Client: What is the target, and where does the binder sit?

Consultant: It is a phosphonate transporter from Pseudomonadota, possibly just one domain. The binder, a nanobody, starts against the target's Asp7 to Phe11 loop and a neighbouring surface that includes Ile13, Leu90 and Tyr99.

Client: Here is the target: MSDVERDALPFGIVGFPADTTVQVYNATEARLSGLDRASVMGVPFFEAVAQCMNNFMVAQRFEEEPEIDDIVPYVLTLRMRPTKVRLRLLASPETARRYVLIER

And the starting nanobody: QVQLVESGGGLVQAGGSLRLSCAASGFTSEIDFMAWYRQAPGKEREWVAAIIVVGGVTKYADSVKGRFTISRDNAKNTVYLQMNSLKPEDTAVYYCYVDSDDSYWGQGTQVTVSA

Computed backbone of the complex, before any changes:
Amino acid sequence: MSDVERDALPFGIVGFPADTTVQVYNATEARLSGLDRASVMGVPFFEAVAQCMNNFMVAQRFEEEPEIDDIVPYVLTLRMRPTKVRLRLLASPETARRYVLIER
Amino acid sequence: QVQLVESGGGLVQAGGSLRLSCAASGFTSEIDFMAWYRQAPGKEREWVAAIIVVGGVTKYADSVKGRFTISRDNAKNTVYLQMNSLKPEDTAVYYCYVDSDDSYWGQGTQVTVSA
Repeated sequence: MSDVERDALPFGIVGFPADTTVQVYNATEARLSGLDRASVMGVPFFEAVAQCMNNFMVAQRFEEEPEIDDIVPYVLTLRMRPTKVRLRLLASPETARRYVLIER
Repeated sequence: QVQLVESGGGLVQAGGSLRLSCAASGFTSEIDFMAWYRQAPGKEREWVAAIIVVGGVTKYADSVKGRFTISRDNAKNTVYLQMNSLKPEDTAVYYCYVDSDDSYWGQGTQVTVSA
């Protein structure tokens, strides 16, 4: 695999449709989270991958709001190590896929 | 078949402007985000700017913030990079990147900024 075949963004991107099963998990997020992309693809994101976001501040908003573009200061606990991040929540009624951008 | 075609590169004097275009065609899956990268001779490829299709969120590398603007044509799968106040340090091959069902890279377009 060449460098040309990998993204190198300075932030993580997670994408999922209404049922929250992971469809997008960029190389940066896999590296920083320590989770293998193959193990998270097709898995319910809030229920099984990122329980720390399964609440009214993040997950519930995707259930209740058809359109979101909001920055949420947050603390991830994915690896039992608290990490301050800025989440950007993105949803639009014109597209099926929603996104969480994770800036550490 | 997916194709990315960059254009708009060339030679320009310092302080000048160029607008790069990347026409994306042949996609059957949703495009998640589009970006520009650049690589100067003897240097590693570096990220320049990105646009997330949902919401039109833009992000920039610190070295280009305030000078470069990434944008997307909503009616077409075309991404642009407006480069203003160009410096000799901006000299590089600029690559279009599209994230969809896979990672797609363009062939690159040369930008040369003369003193």

Consultant: Numbering is sequential along each chain, not by an antibody scheme. Every structure and binding effect here is computed, not measured. Mutations are always in the binder, and the partners they touch belong to the target. The parent is the best design so far.

Client: Binder Val57 in CDR2 touches target Arg88 and Leu90, while Ser103 in CDR3 grazes Glu5. What happens to binding with V57Y and S103Y?

Consultant: It probably improves greatly, making this the parent. The pose shifts: Tyr57 meets target Leu90 and Tyr99, and Tyr103 reaches Val4, Ala27 and Arg37. Binder Glu30 takes over Asp32's salt bridge to target Arg97. Both rings plausibly bury more surface, though their shares are inseparable.

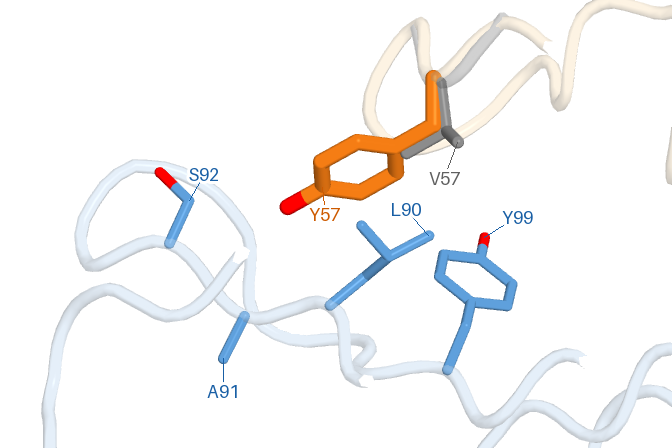
V57Y near target Leu90 and Tyr99, with the old side chain gray, the new orange and target residues blue. Dashes in these pictures mark polar contacts in a single prediction; the text follows the consensus of the predictions, so the two can differ.

Client: Thr58 makes a backbone hydrogen bond to target Arg88, Lys59 touches Phe11 and pairs with Glu103, and binder Asp102 has no steady partner. Estimate the effect of T58Y, K59Y and D102L.

Consultant: They likely impair binding severely. No reliable pose emerges, so the cause is unclear.

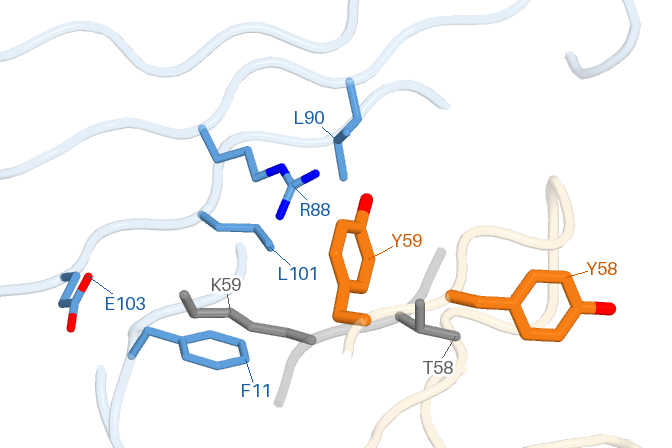
T58Y and K59Y near target Phe11, Arg88 and Glu103.

Client: Glu30 pairs with target Arg97, Val54 touches Arg97 and bonds through its backbone to Tyr99, and binder Tyr103 covers Val4, Ala27 and Arg37. Do E30D, V54Y and Y103H weaken or strengthen binding?

Consultant: The prediction is much weaker binding. Tyr54 adds target Ala96, but Asp30 loses the salt bridge and His103 keeps only Val4. Both may be too short.

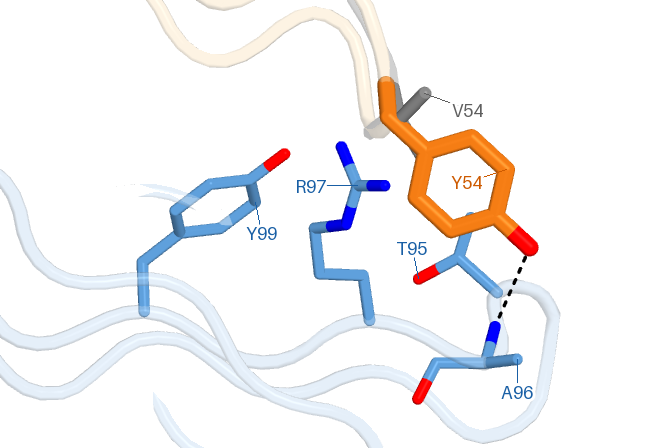
V54Y near target Ala96, Arg97 and Tyr99.

Client: Binder Tyr97 brushes target Asp7, and Tyr103 has its three partners. If built, would a Y97S, Y103P mutant beat the parent?

Consultant: Probably not; it would fall far short. Ser97 has no steady contact, Pro103 only skims Asp7, and binder Tyr37 loses its hydrogen bonds to the target loop as the pose moves. Removing both rings may unseat this side.

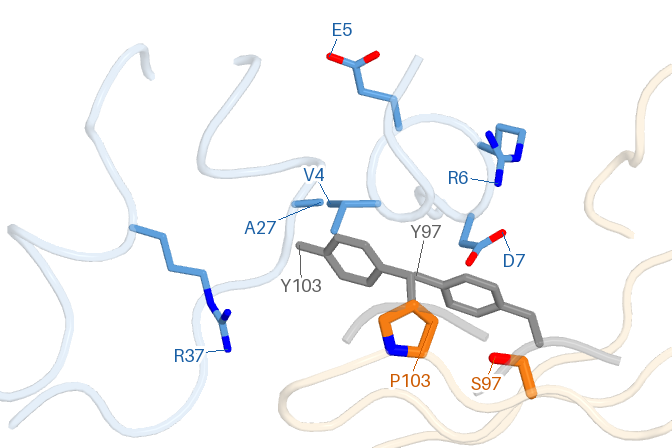
Y97S and Y103P near target Val4, Asp7 and Arg37.

Client: Gly55 scarcely reaches target Thr95. What happens with G55Y plus Y103I, again replacing the ring on target Val4, Ala27 and Arg37?

Consultant: Binding probably deteriorates. Tyr55 fits against target Leu90, Ala91, Ser92, Thr95 and Tyr99, adding hydrogen bonds. But Ile103 only grazes Ala27, and binder Val54 and Tyr57 lose their hold on Tyr99. The losses apparently outweigh the gains.

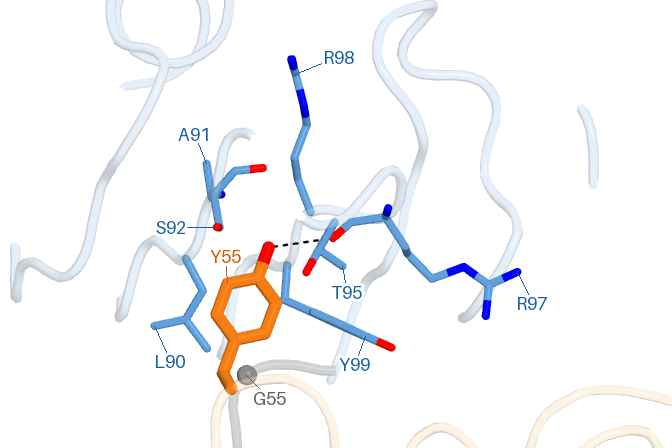
G55Y near target Leu90, Ser92, Thr95 and Tyr99.

Client: Thr58 has its backbone bond to target Arg88, and binder Asp99 a salt bridge with Arg37. Your estimate for T58P and D99S?

Consultant: They likely impair binding badly, leaving no dependable pose. Proline may distort the backbone, and serine cannot form a salt bridge; either could matter.

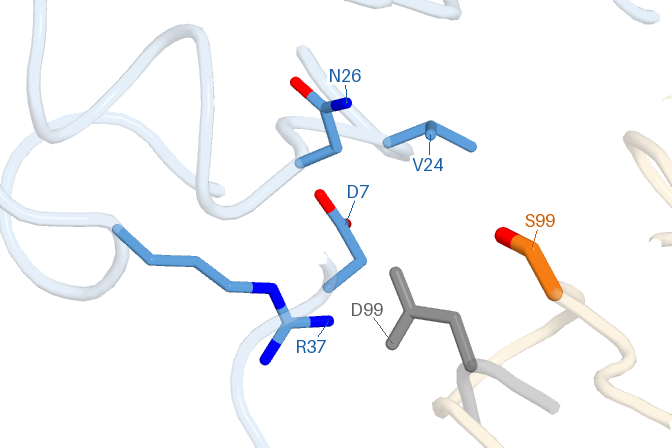
D99S near target Asp7, Asn26 and Arg37.

Client: Tyr57 rests on target Leu90 and Tyr99, binder Tyr103 on Val4, Ala27 and Arg37, and Asp102 on nothing steady. Do Y57V, D102S and Y103S weaken or strengthen binding?

Consultant: They are expected to weaken it sharply, and the pose becomes uncertain. Both added tyrosines are gone, a plausible cause, though D102S may contribute.

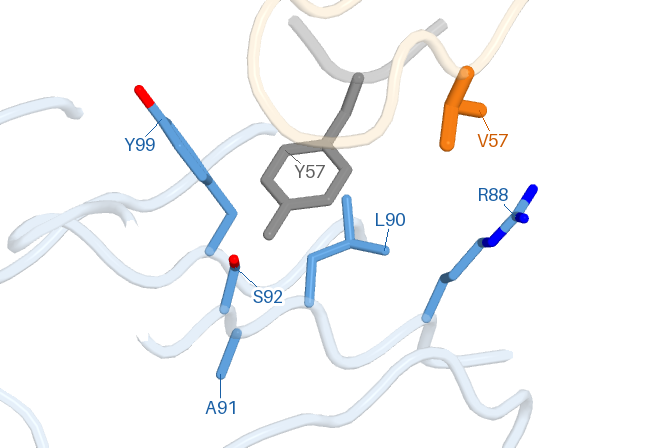
Y57V near target Arg88, Leu90 and Tyr99.

Client: In CDR1, Asp32 touches target Val24, and Phe33 touches Leu9, Ile13 and Asn26. Would D32F and F33Q, with D102S at that unengaged position, beat the parent?

Consultant: Probably not; they would fall short. In a shifted pose, Phe32 adds target Asn26, Gln33 moves to Pro10 and Phe11, and Ser102 brushes Ala27. Gln33's hydrogen bond to the Phe11 backbone may not repay the lost hydrophobic packing.

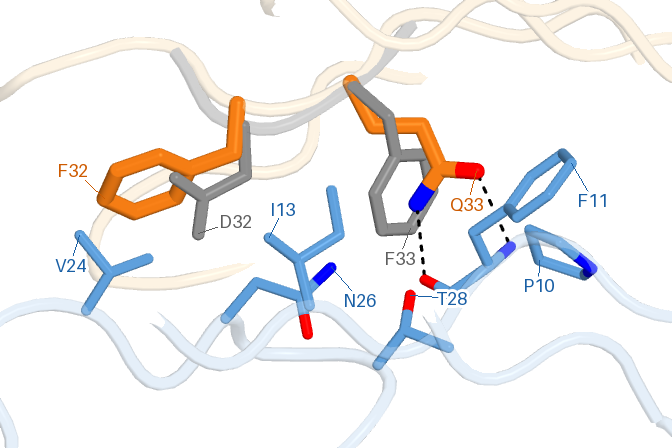
D32F and F33Q near target Pro10, Phe11, Val24 and Asn26.

Client: What happens with Y103V alone, replacing the ring against target Val4, Ala27 and Arg37?

Consultant: Binding probably deteriorates. Val103 holds no steady contact. This isolates the position and suggests that it needs tyrosine's reach.

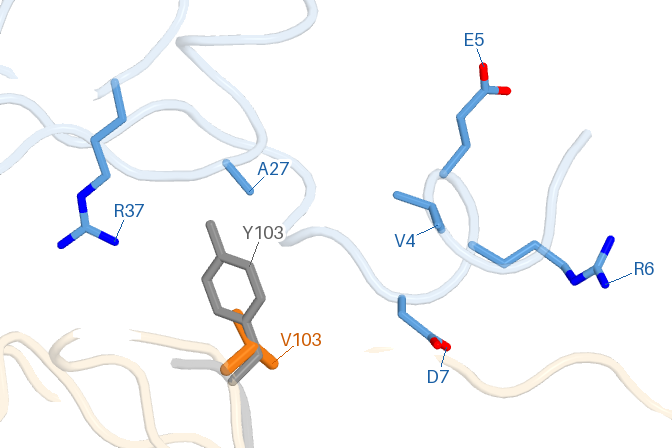
Y103V near target Val4, Ala27 and Arg37.

Client: Estimate F33R, Y57S and D102S. Phe33 sits on target Leu9, Ile13 and Asn26, Tyr57 on Leu90 and Tyr99, and binder Asp102 is free.

Consultant: They likely impair binding heavily, with no trustworthy pose. Replacing two rings with polar groups probably suits these largely hydrophobic patches poorly.

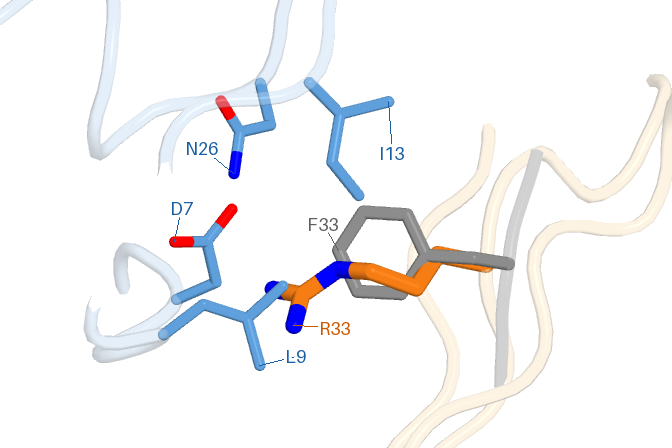
F33R near target Leu9, Ile13 and Asn26.

Client: Asp32 lies against target Val24. Does D32E weaken or strengthen binding?

Consultant: It weakens predicted binding. Glu32 keeps Val24 and gains a salt bridge to target Arg97, so the contacts don't explain the decline.

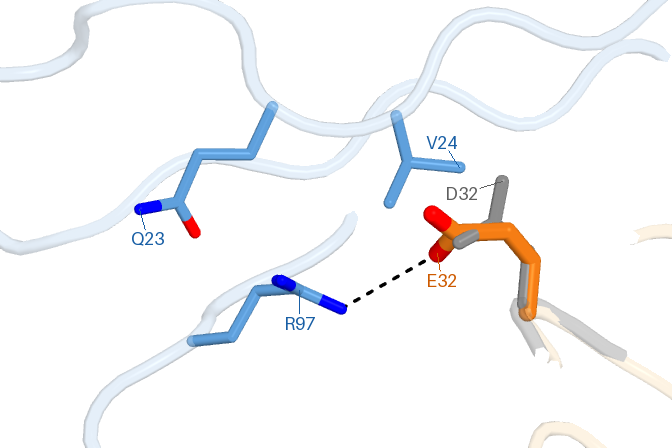
D32E near target Val24 and Arg97.

Client: Val54 contacts target Arg97 and the two chains hydrogen-bond there at Tyr99; Tyr57 touches Leu90 and Tyr99. Would V54G with Y57L beat the parent?

Consultant: Probably not, by a wide margin. The binder shifts, Gly54 hardly reaches target Tyr99, and Leu57 touches Arg88 instead. The smaller pair seems to leave CDR2 poorly anchored.

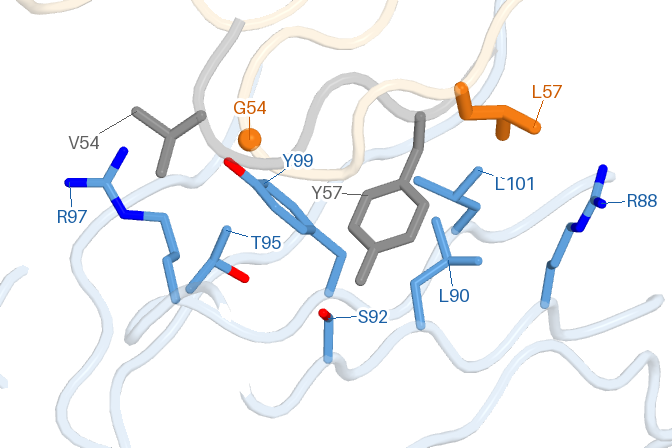
V54G and Y57L near target Arg88, Arg97 and Tyr99.

Client: Back to Asp32 on target Val24: what happens with D32N?

Consultant: Binding probably improves, and this becomes the parent. Asn32 still touches just Val24. A neutral amide may be easier to bury there than either acid.

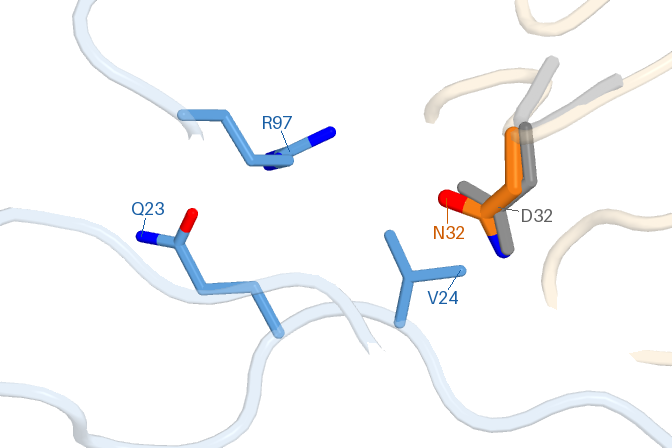
D32N near target Gln23, Val24 and Arg97.

Client: Binder Tyr97 now lacks a steady partner, and Ser100 bonds through its backbone to target Arg37. Your estimate for Y97V and S100W?

Consultant: They likely impair binding greatly. Neither new residue holds a contact, and the altered pose separates binder Glu30 from Arg97 and binder Tyr103 from Arg37. Tryptophan may be too bulky, or the tyrosine may support CDR3.

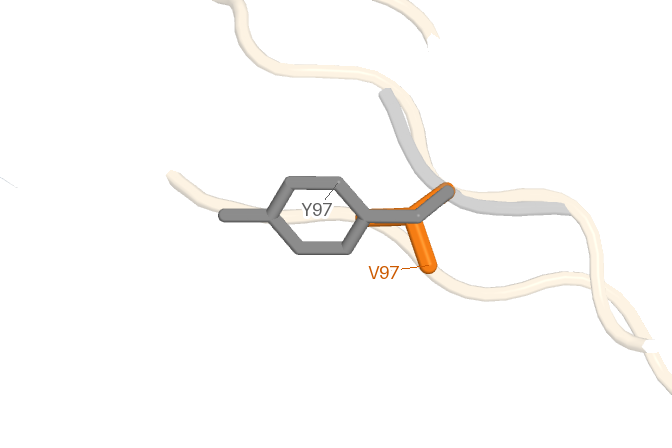
Y97V, with no target residue close enough to draw.

Client: Asn32 touches target Val24, Ile52 touches Ile13 and Tyr99, and binder Asp101 grazes Arg37. Do N32S, I52V and D101N weaken or strengthen binding?

Consultant: Modelled binding weakens considerably. Ser32 adds target Tyr99, and Asn101 hydrogen-bonds to Arg37 and Arg97. But the pose moves, Val52 only skims Leu90 and Leu101, and binder Glu30 loses its salt bridge. Looser central packing may be responsible.

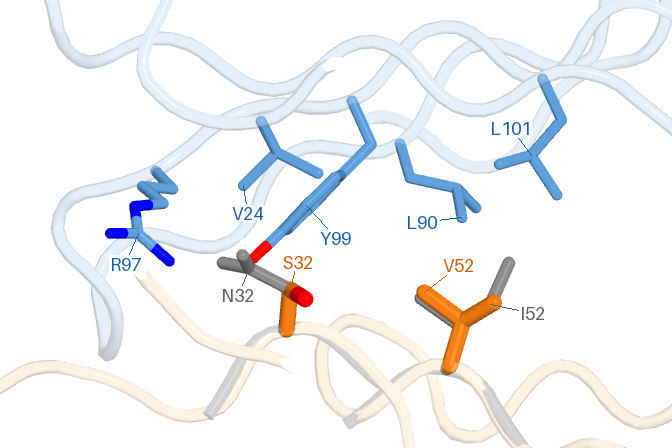
N32S and I52V near target Val24, Tyr99 and Leu101.

Client: Ile52 sits on target Ile13 and Tyr99, Val54 on Arg97 with its Tyr99 bond, and Lys59 on Phe11 with its Glu103 salt bridge. Would I52L, V54I and K59M beat the parent?

Consultant: Most likely, yes, so this is the new parent. Leu52 and Ile54 keep the same partners. Met59 retains target Phe11 and trades the salt bridge for Leu101. A better hydrophobic fit is plausible, but no single mutation can be credited.

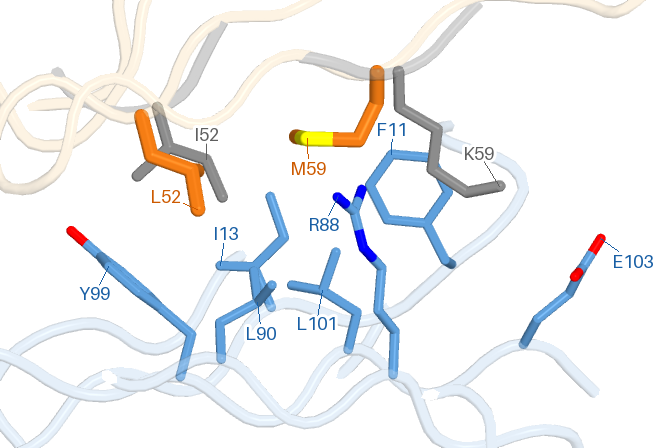
I52L and K59M near target Phe11, Ile13, Tyr99 and Leu101.

Client: Tyr57 covers target Leu90 and Tyr99, Thr58 now just brushes Arg88, and Ser100 has its backbone bond to Arg37. What happens with Y57A, T58I and S100T?

Consultant: Binding probably deteriorates. Ile58 and Thr100 preserve their contacts, while Ala57 barely reaches Leu90, so the missing ring is the likeliest cause.

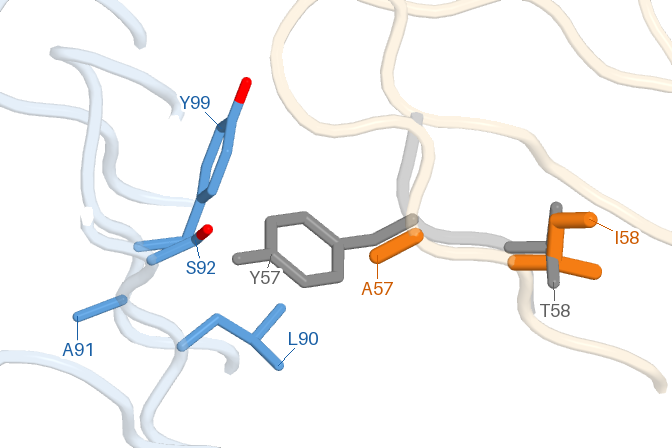
Y57A and T58I near target Leu90 and Tyr99.

Client: Which design is best overall?

Consultant: The one carrying D32N, I52L, V54I, V57Y, K59M and S103Y. It has a confidently modelled interface and far better predicted binding than the start: QVQLVESGGGLVQAGGSLRLSCAASGFTSEINFMAWYRQAPGKEREWVAAILVIGGYTMYADSVKGRFTISRDNAKNTVYLQMNSLKPEDTAVYYCYVDSDDYYWGQGTQVTVSA

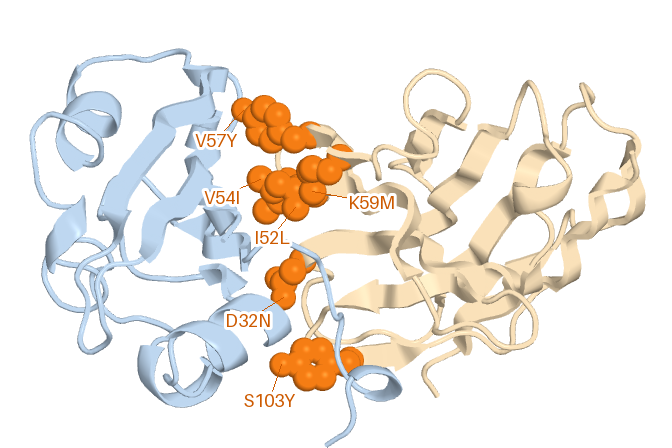
The final complex, with the target pale blue, the binder pale orange and changed side chains as orange spheres.

Client: So what does this target want from a binder?

Consultant: The predictions favor a hydrophobic centre. Binder Phe33 and Trp47 cover the target's Leu9 region, while Leu52, Ile54 and Met59 together meet Ile13, Arg97, Tyr99, Phe11 and Leu101. They favor tyrosines at binder 57, against Leu90 and Tyr99, and at 103, against Ala27 and Arg37. At 32, asparagine beats both acids. Binder Glu30 and Asp99 supply salt bridges to target Arg97 and Arg37.

Avoid shrinking those tyrosines or putting polar residues at 33, though only 32 and 103 have single-mutation evidence. And don't assume that an added salt bridge or hydrogen bond improves predicted binding, especially when it displaces existing packing.